# Fitting a minibinder to the helices of a phasin

How do you grip a surface that offers almost no charge? Our target is a phasin family protein from Paracoccaceae, and the site is a stretch of helices rich in aromatic and aliphatic side chains, with serines and glutamines among them. A binder must cover the greasy parts without stranding polar groups away from water.

Here is the target: MNAMTETTAQLETFAAEAQKSMTESMEKVAKSFEDMAAFNQASLDAVMKSASTSMKSAEEINGELVTYSKKSVEESMAAAKDFAASKSVMELVEKQSDFAKTYFDGYMKQMTKVNEMAMAAAKEALEPLSARVAAAKDMAKL

And here is our 77-residue starting minibinder: SREVIEAIREALEDYESWAKALQRMGPNVFGNMFKGVLRFILATWKAILREIRREDPDYADEIDELLEKAEEIEAML

Every structure and every verdict on binding here comes from computation, not experiment.

The binder's first helix runs along the target from V89 to M108. Its second runs back, also reaching target L65, Y68 and F83. Each round makes replacements in the incumbent, the best design so far.

## L to K at 22, G to M at 31

We begin with L to K at position 22 and G to M at position 31. By the model, this variant is far less likely to bind. Originally, L22 in the first helix rests on target Y107, and G31 in the second grazes it. The variant has no reliable pose, so we can only suspect that charge or bulk beside that ring is unwelcome.

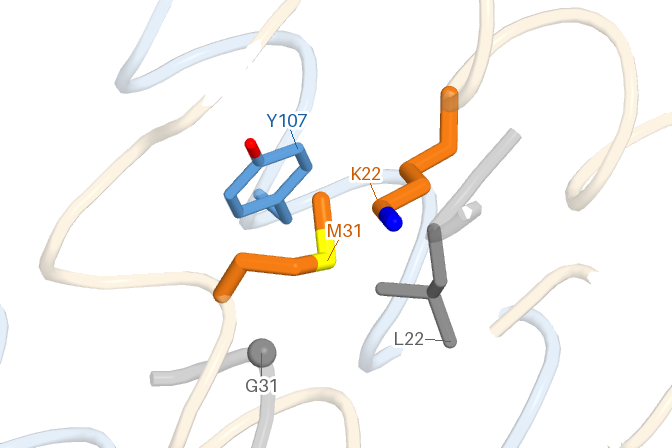
Replacements L to K at 22 and G to M at 31 near target Y107, with old side chains gray, new ones orange and target residues blue. The close-ups each come from a single predicted structure, whose polar contacts are dashed; the text goes by what most predictions agree on, which may be fewer bonds.

## F to M at 30, F to H at 34

F to M at position 30 with F to H at position 34 also makes predicted binding far less likely. In the second helix, F30 covers target L65, Y68, S69 and Y107, whereas methionine keeps only L65. H34 hydrogen-bonds to target Y103 but leaves F104, and the binder shifts. Lost aromatic packing is a plausible cause.

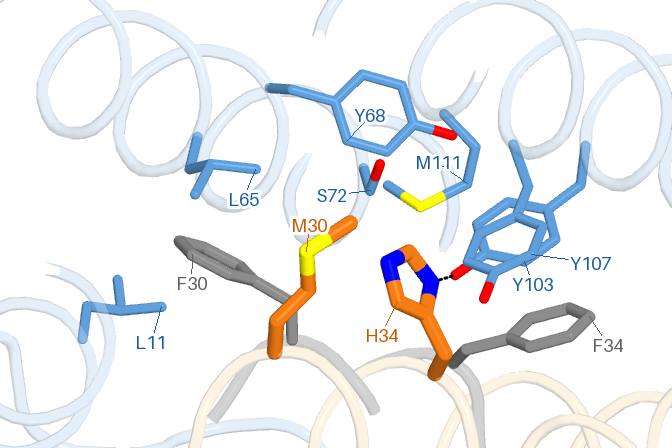
F to M at 30 and F to H at 34 near target L65, Y68, Y103 and Y107, with the old binder overlaid on the new pose.

## A to F at 7, W to Y at 18

Next come A to F at position 7 and W to Y at position 18, and the modelled chance of binding hardly moves. F7 reaches beyond target M90 to V93, E94 and S97. Further along the first helix, Y18 keeps target A100 and F104 but releases K101. The wider coverage brings no net benefit, so the starting design stays.

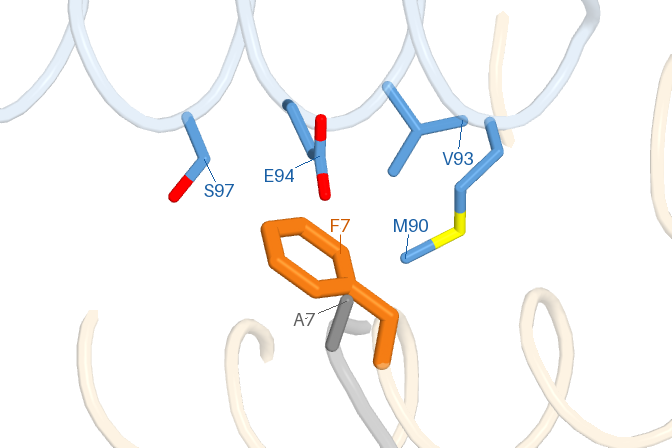
A to F at 7, with target M90, V93, E94 and S97.

## W to Y at 18, L to I at 22

W to Y at position 18 returns with L to I at position 22. This pair is more likely to bind, by the model, and becomes the incumbent.

I22 lies against target Y107, as leucine did, and Y18 again holds A100 and F104. Binder A21 gains target F104, binder M25 gains M111, and binder Y15 hydrogen-bonds to the backbone of Q96. Perhaps the smaller ring lets the helix settle. But those gains also appear in the previous round, so they cannot fully explain the result.

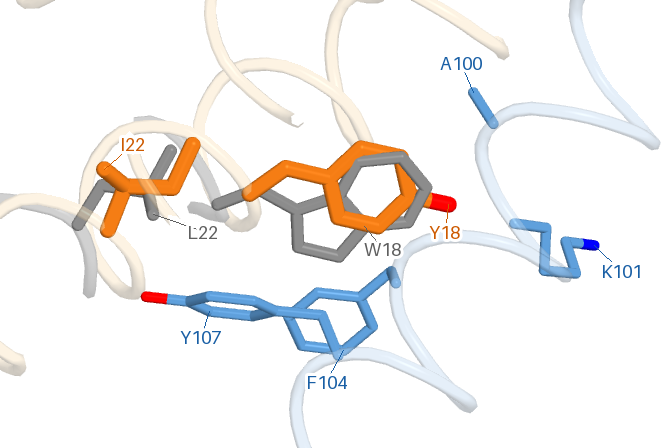
W to Y at 18 and L to I at 22, with target A100, K101, F104 and Y107.

## F to K at 30, I to W at 41

With F to K at position 30 and I to W at position 41, the model finds binding far less likely. The incumbent's F30 nestles among target L65, Y68, Y107, Q110 and M111, while its I41 meets Q96. The variant cannot be placed with confidence. Either a charge in that oily patch or an oversized ring could be responsible.

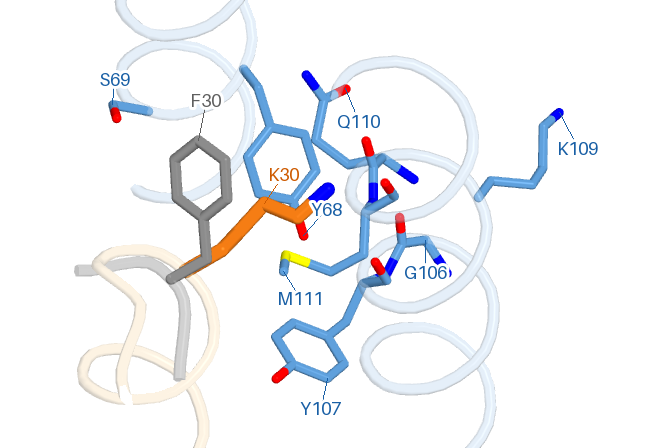
F to K at 30, overlaid on the earlier pose, near target Y68, Y107, Q110 and M111.

## F to P at 30

Now take F to P at position 30 alone. The model rates it more likely to bind, and we carry it forward. Proline keeps target L65, Y68, Y107 and M111 and drops Q110, so added contact is not the explanation. It sits near the start of the second helix, where its rigid backbone may be easy to accommodate.

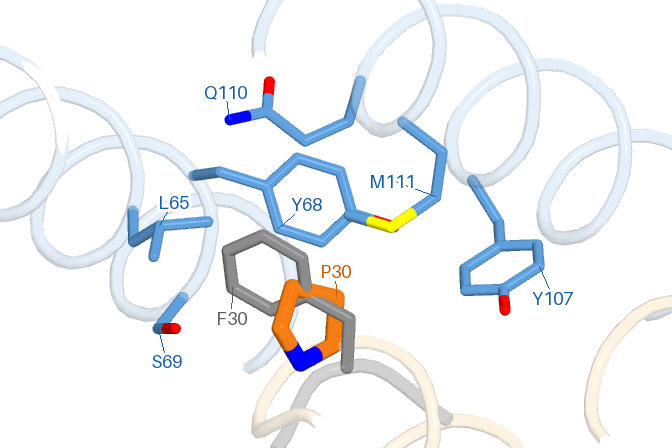
F to P at 30, with target L65, Y68, Y107 and M111.

## A to V at 21, N to I at 28

A to V at position 21 and N to I at position 28 leave the design less likely to bind, by the model. V21 adds target M108 to F104, and in the loop I28 firms up a faint contact with target M111. However, binder I22 loses Y107 and binder M25 loses M111. The new packing seems to come at its neighbours' expense.

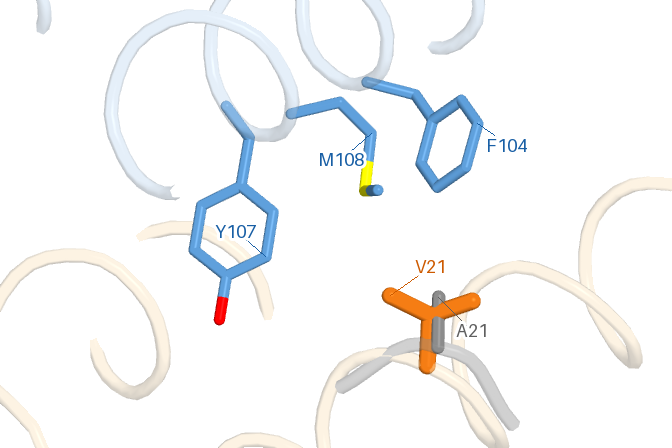
A to V at 21, with target F104, Y107 and M108.

## Y to F at 15, M to N at 25

This round combines Y to F at position 15 with M to N at position 25. Binding is predicted to be more likely, and both join the incumbent.

F15 stays on target A100 but, lacking a hydroxyl, gives up the bond to the Q96 backbone. Binder M25 lay against target Y107, M108 and M111; asparagine keeps M111 and hydrogen-bonds to Y107. A short amide may suit that tyrosine's polar tip, though we cannot divide the credit between the replacements.

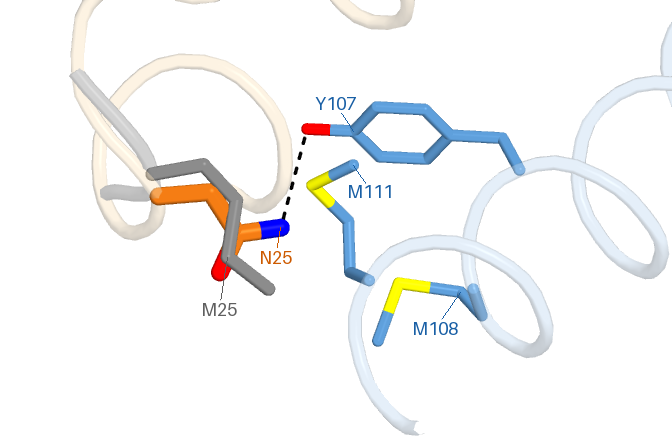
M to N at 25, with target Y107, M108 and M111.

## F to G at 40, T to R at 44

After F to G at position 40 and T to R at position 44, the design is about as likely to bind, by the model. Glycine surrenders the contact with target F83, and position 44 moves from target Q96 to L92. Either these second-helix contacts matter little or the changes offset each other. The incumbent stays.

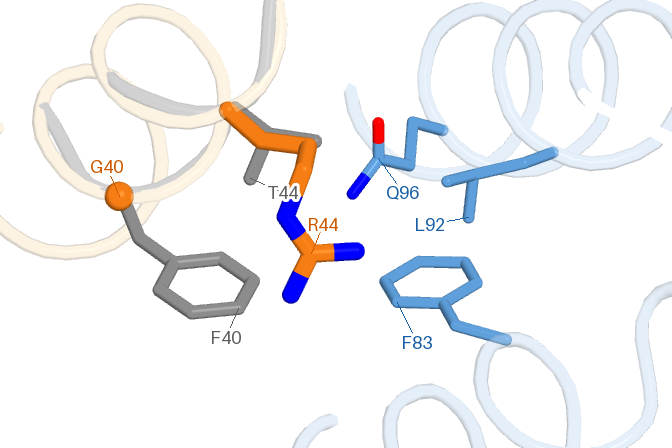
F to G at 40 and T to R at 44, with target F83, L92 and Q96.

## Y to F at 18, F to Y at 34

Y to F at position 18 and F to Y at position 34 make binding far less likely in the model. F18 adds target K101 to A100 and F104. Y34 keeps target Y103, F104 and Y107 and hydrogen-bonds to the A100 backbone, while binder D14 forms a salt bridge with K101. Yet binder N25 loses M111 and binder F40 loses F83. Burying a hydroxyl may cost more than its bond repays.

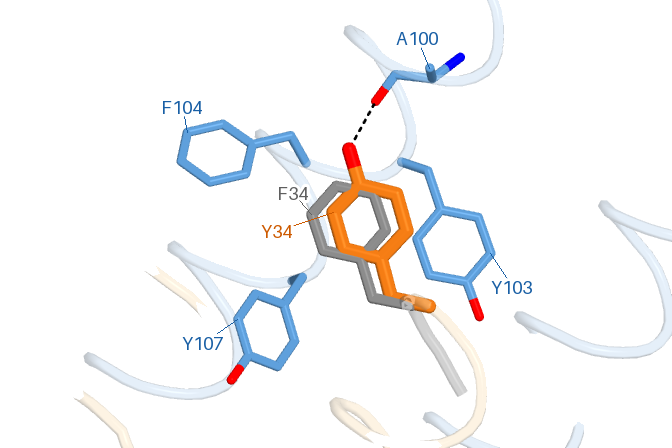
F to Y at 34, with target A100, Y103, F104 and Y107.

## A to P at 7, F to L at 34

What about A to P at position 7 with F to L at position 34? Predicted binding is essentially unchanged, and neither is kept. P7 leaves target M90 and just brushes V93. L34 retains target Y103, F104 and Y107, which suggests that this cluster needs a nonpolar partner more than an aromatic one.

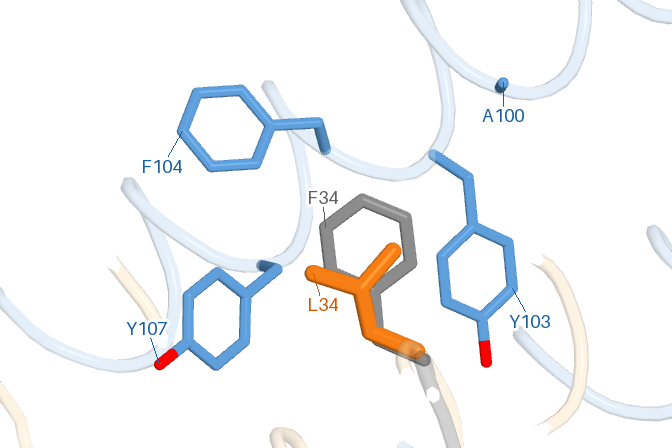
F to L at 34, with target A100, Y103, F104 and Y107.

## W to D at 45

W to D at position 45 leaves the computed likelihood of binding about level, and is not adopted. Tryptophan spans target V93, Q96 and S97 and hydrogen-bonds to Q96; aspartate scarcely reaches that surface. Binder T44 picks up a hydrogen bond to Q96, which may compensate.

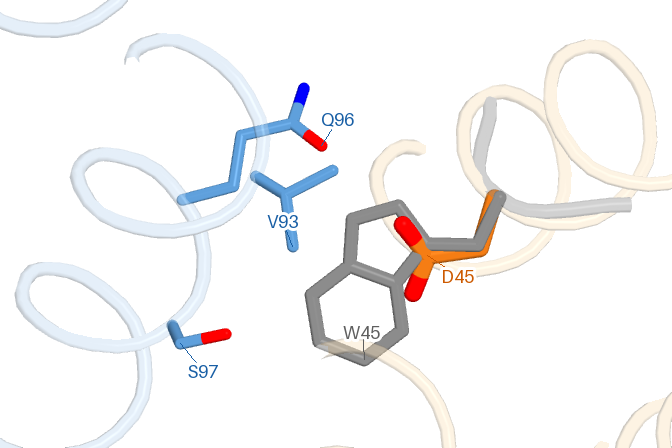
W to D at 45, with target V93, Q96 and S97.

## L to M at 38, I to A at 48

L to M at position 38 with I to A at position 48 is, by the model, about as likely to bind as the incumbent, which stays. Position 38 loses a glancing contact with target A100, and position 48 loosens its hold on target V89. Neither appears essential.

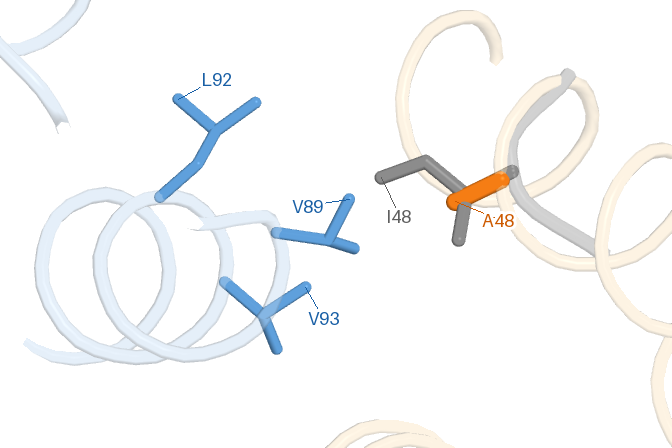
I to A at 48, with target V89, L92 and V93.

## N to R at 28, F to Y at 34

N to R at position 28 accompanies F to Y at position 34, and the model judges binding far less likely. Arginine abandons the loop's contact with target M111. Y34 again bonds to the target's A100 backbone, but now loses Y107, as do binder I22 and N25. Both designs carrying Y34 fall sharply, which implicates its hydroxyl, although it is never tested alone.

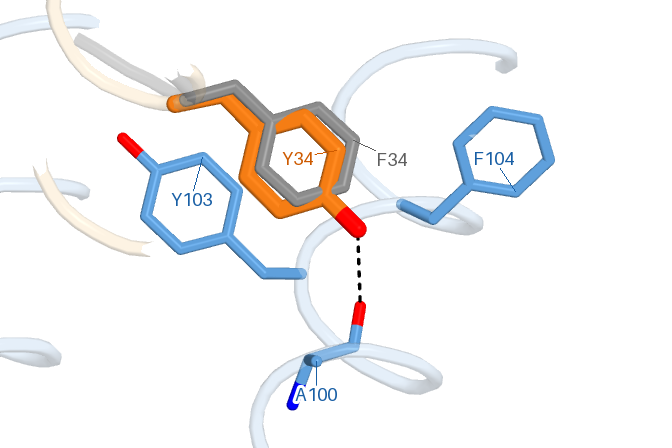
F to Y at 34 near target A100, Y103 and F104, with the old binder overlaid on the new pose.

## A to V at 21, I to L at 41

A to V at position 21 with I to L at position 41 makes little difference to predicted binding, so we keep neither. V21 again adds target M108, and L41 meets target Q96 as isoleucine did. Valine is tolerated here, hinting that the earlier setback involved I28 or the different surrounding residues.

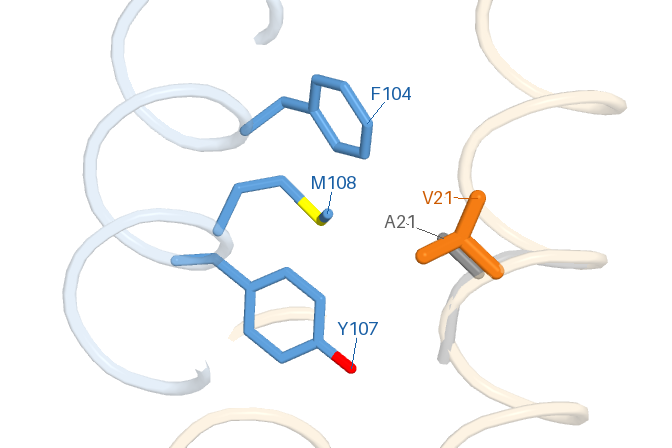
A to V at 21, with target F104, Y107 and M108.

## A to G at 11

With A to G at position 11, modelled binding is about equally likely, and alanine stays. Both residues merely skim target S97, so this first-helix methyl group probably contributes little.

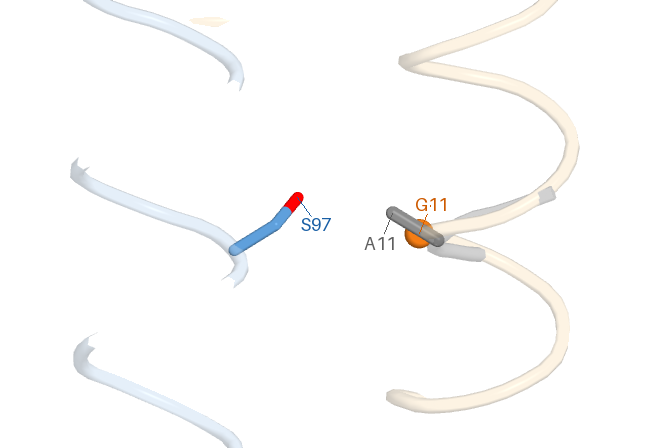
A to G at 11, beside target S97.

## P to Y at 30

P to Y at position 30 roughly ties with the incumbent in predicted likelihood of binding. Tyrosine keeps proline's partners, adds target Q110 and V114, and hydrogen-bonds to Q110. The patch apparently accepts very different rings without rewarding the extra reach. Proline remains.

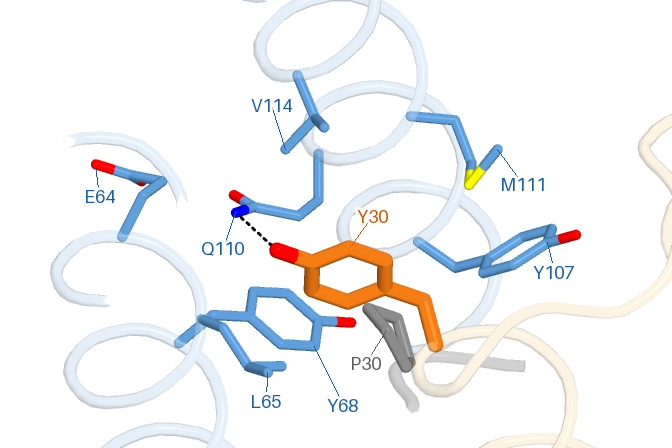
P to Y at 30, with target L65, Y68, Y107, Q110, M111 and V114.

## A to K at 21

A to K at position 21 is about as likely to bind, by the model, and is not retained. Like valine, lysine keeps target F104 and adds M108. Its hydrocarbon stem may lie on them while the charge stays in water.

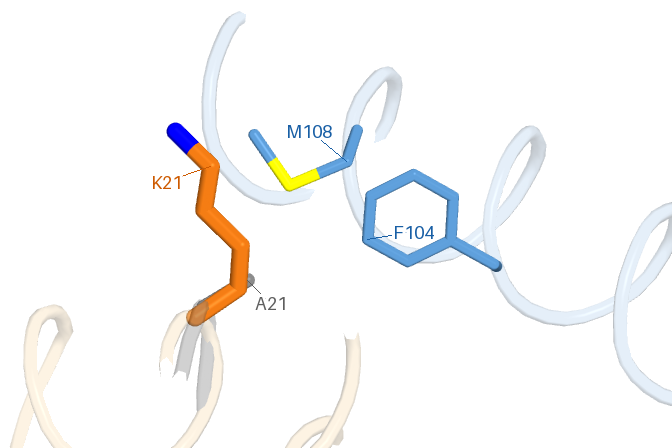
A to K at 21, with target F104 and M108.

## What this target wants

The best design carries Y to F at position 15, W to Y at 18, L to I at 22, M to N at 25 and F to P at 30. By the model, it is far more likely to bind than the start, and its interface is confidently predicted.

Here is its sequence: SREVIEAIREALEDFESYAKAIQRNGPNVPGNMFKGVLRFILATWKAILREIRREDPDYADEIDELLEKAEEIEAML

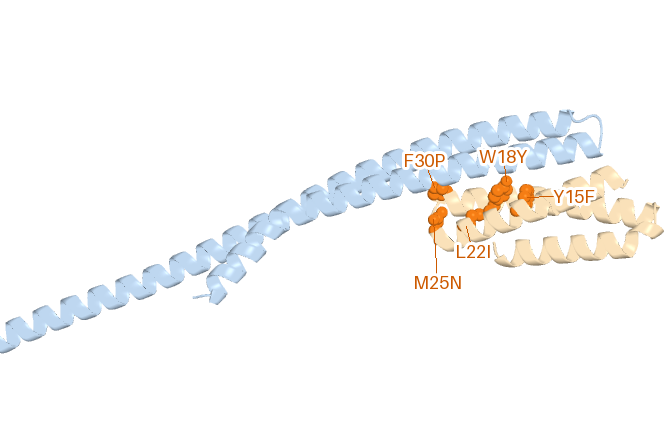
The final complex, with the target pale blue, the binder pale orange and side chains that differ from the start as orange spheres.

The predictions favor a close fit around target Y103, F104 and Y107. Binder position 34 appears to want a nonpolar side chain, phenylalanine or leucine. Position 30 does well with proline or tyrosine against target L65, Y68, Y107 and M111. On the binder's first helix, the favored residues arrive as pairs: Y18 with I22, covering target A100, F104 and Y107, and F15 with N25, which supplies a hydrogen bond to Y107.

Binder positions 7, 11, 21, 38, 40, 44, 45 and 48 look more forgiving. The predictions argue against histidine or tyrosine at 34 and lysine at 22 or 30, though all of that evidence comes from paired replacements. Above all, they favor preserving the packing around the target's aromatic cluster over adding contacts that disturb it.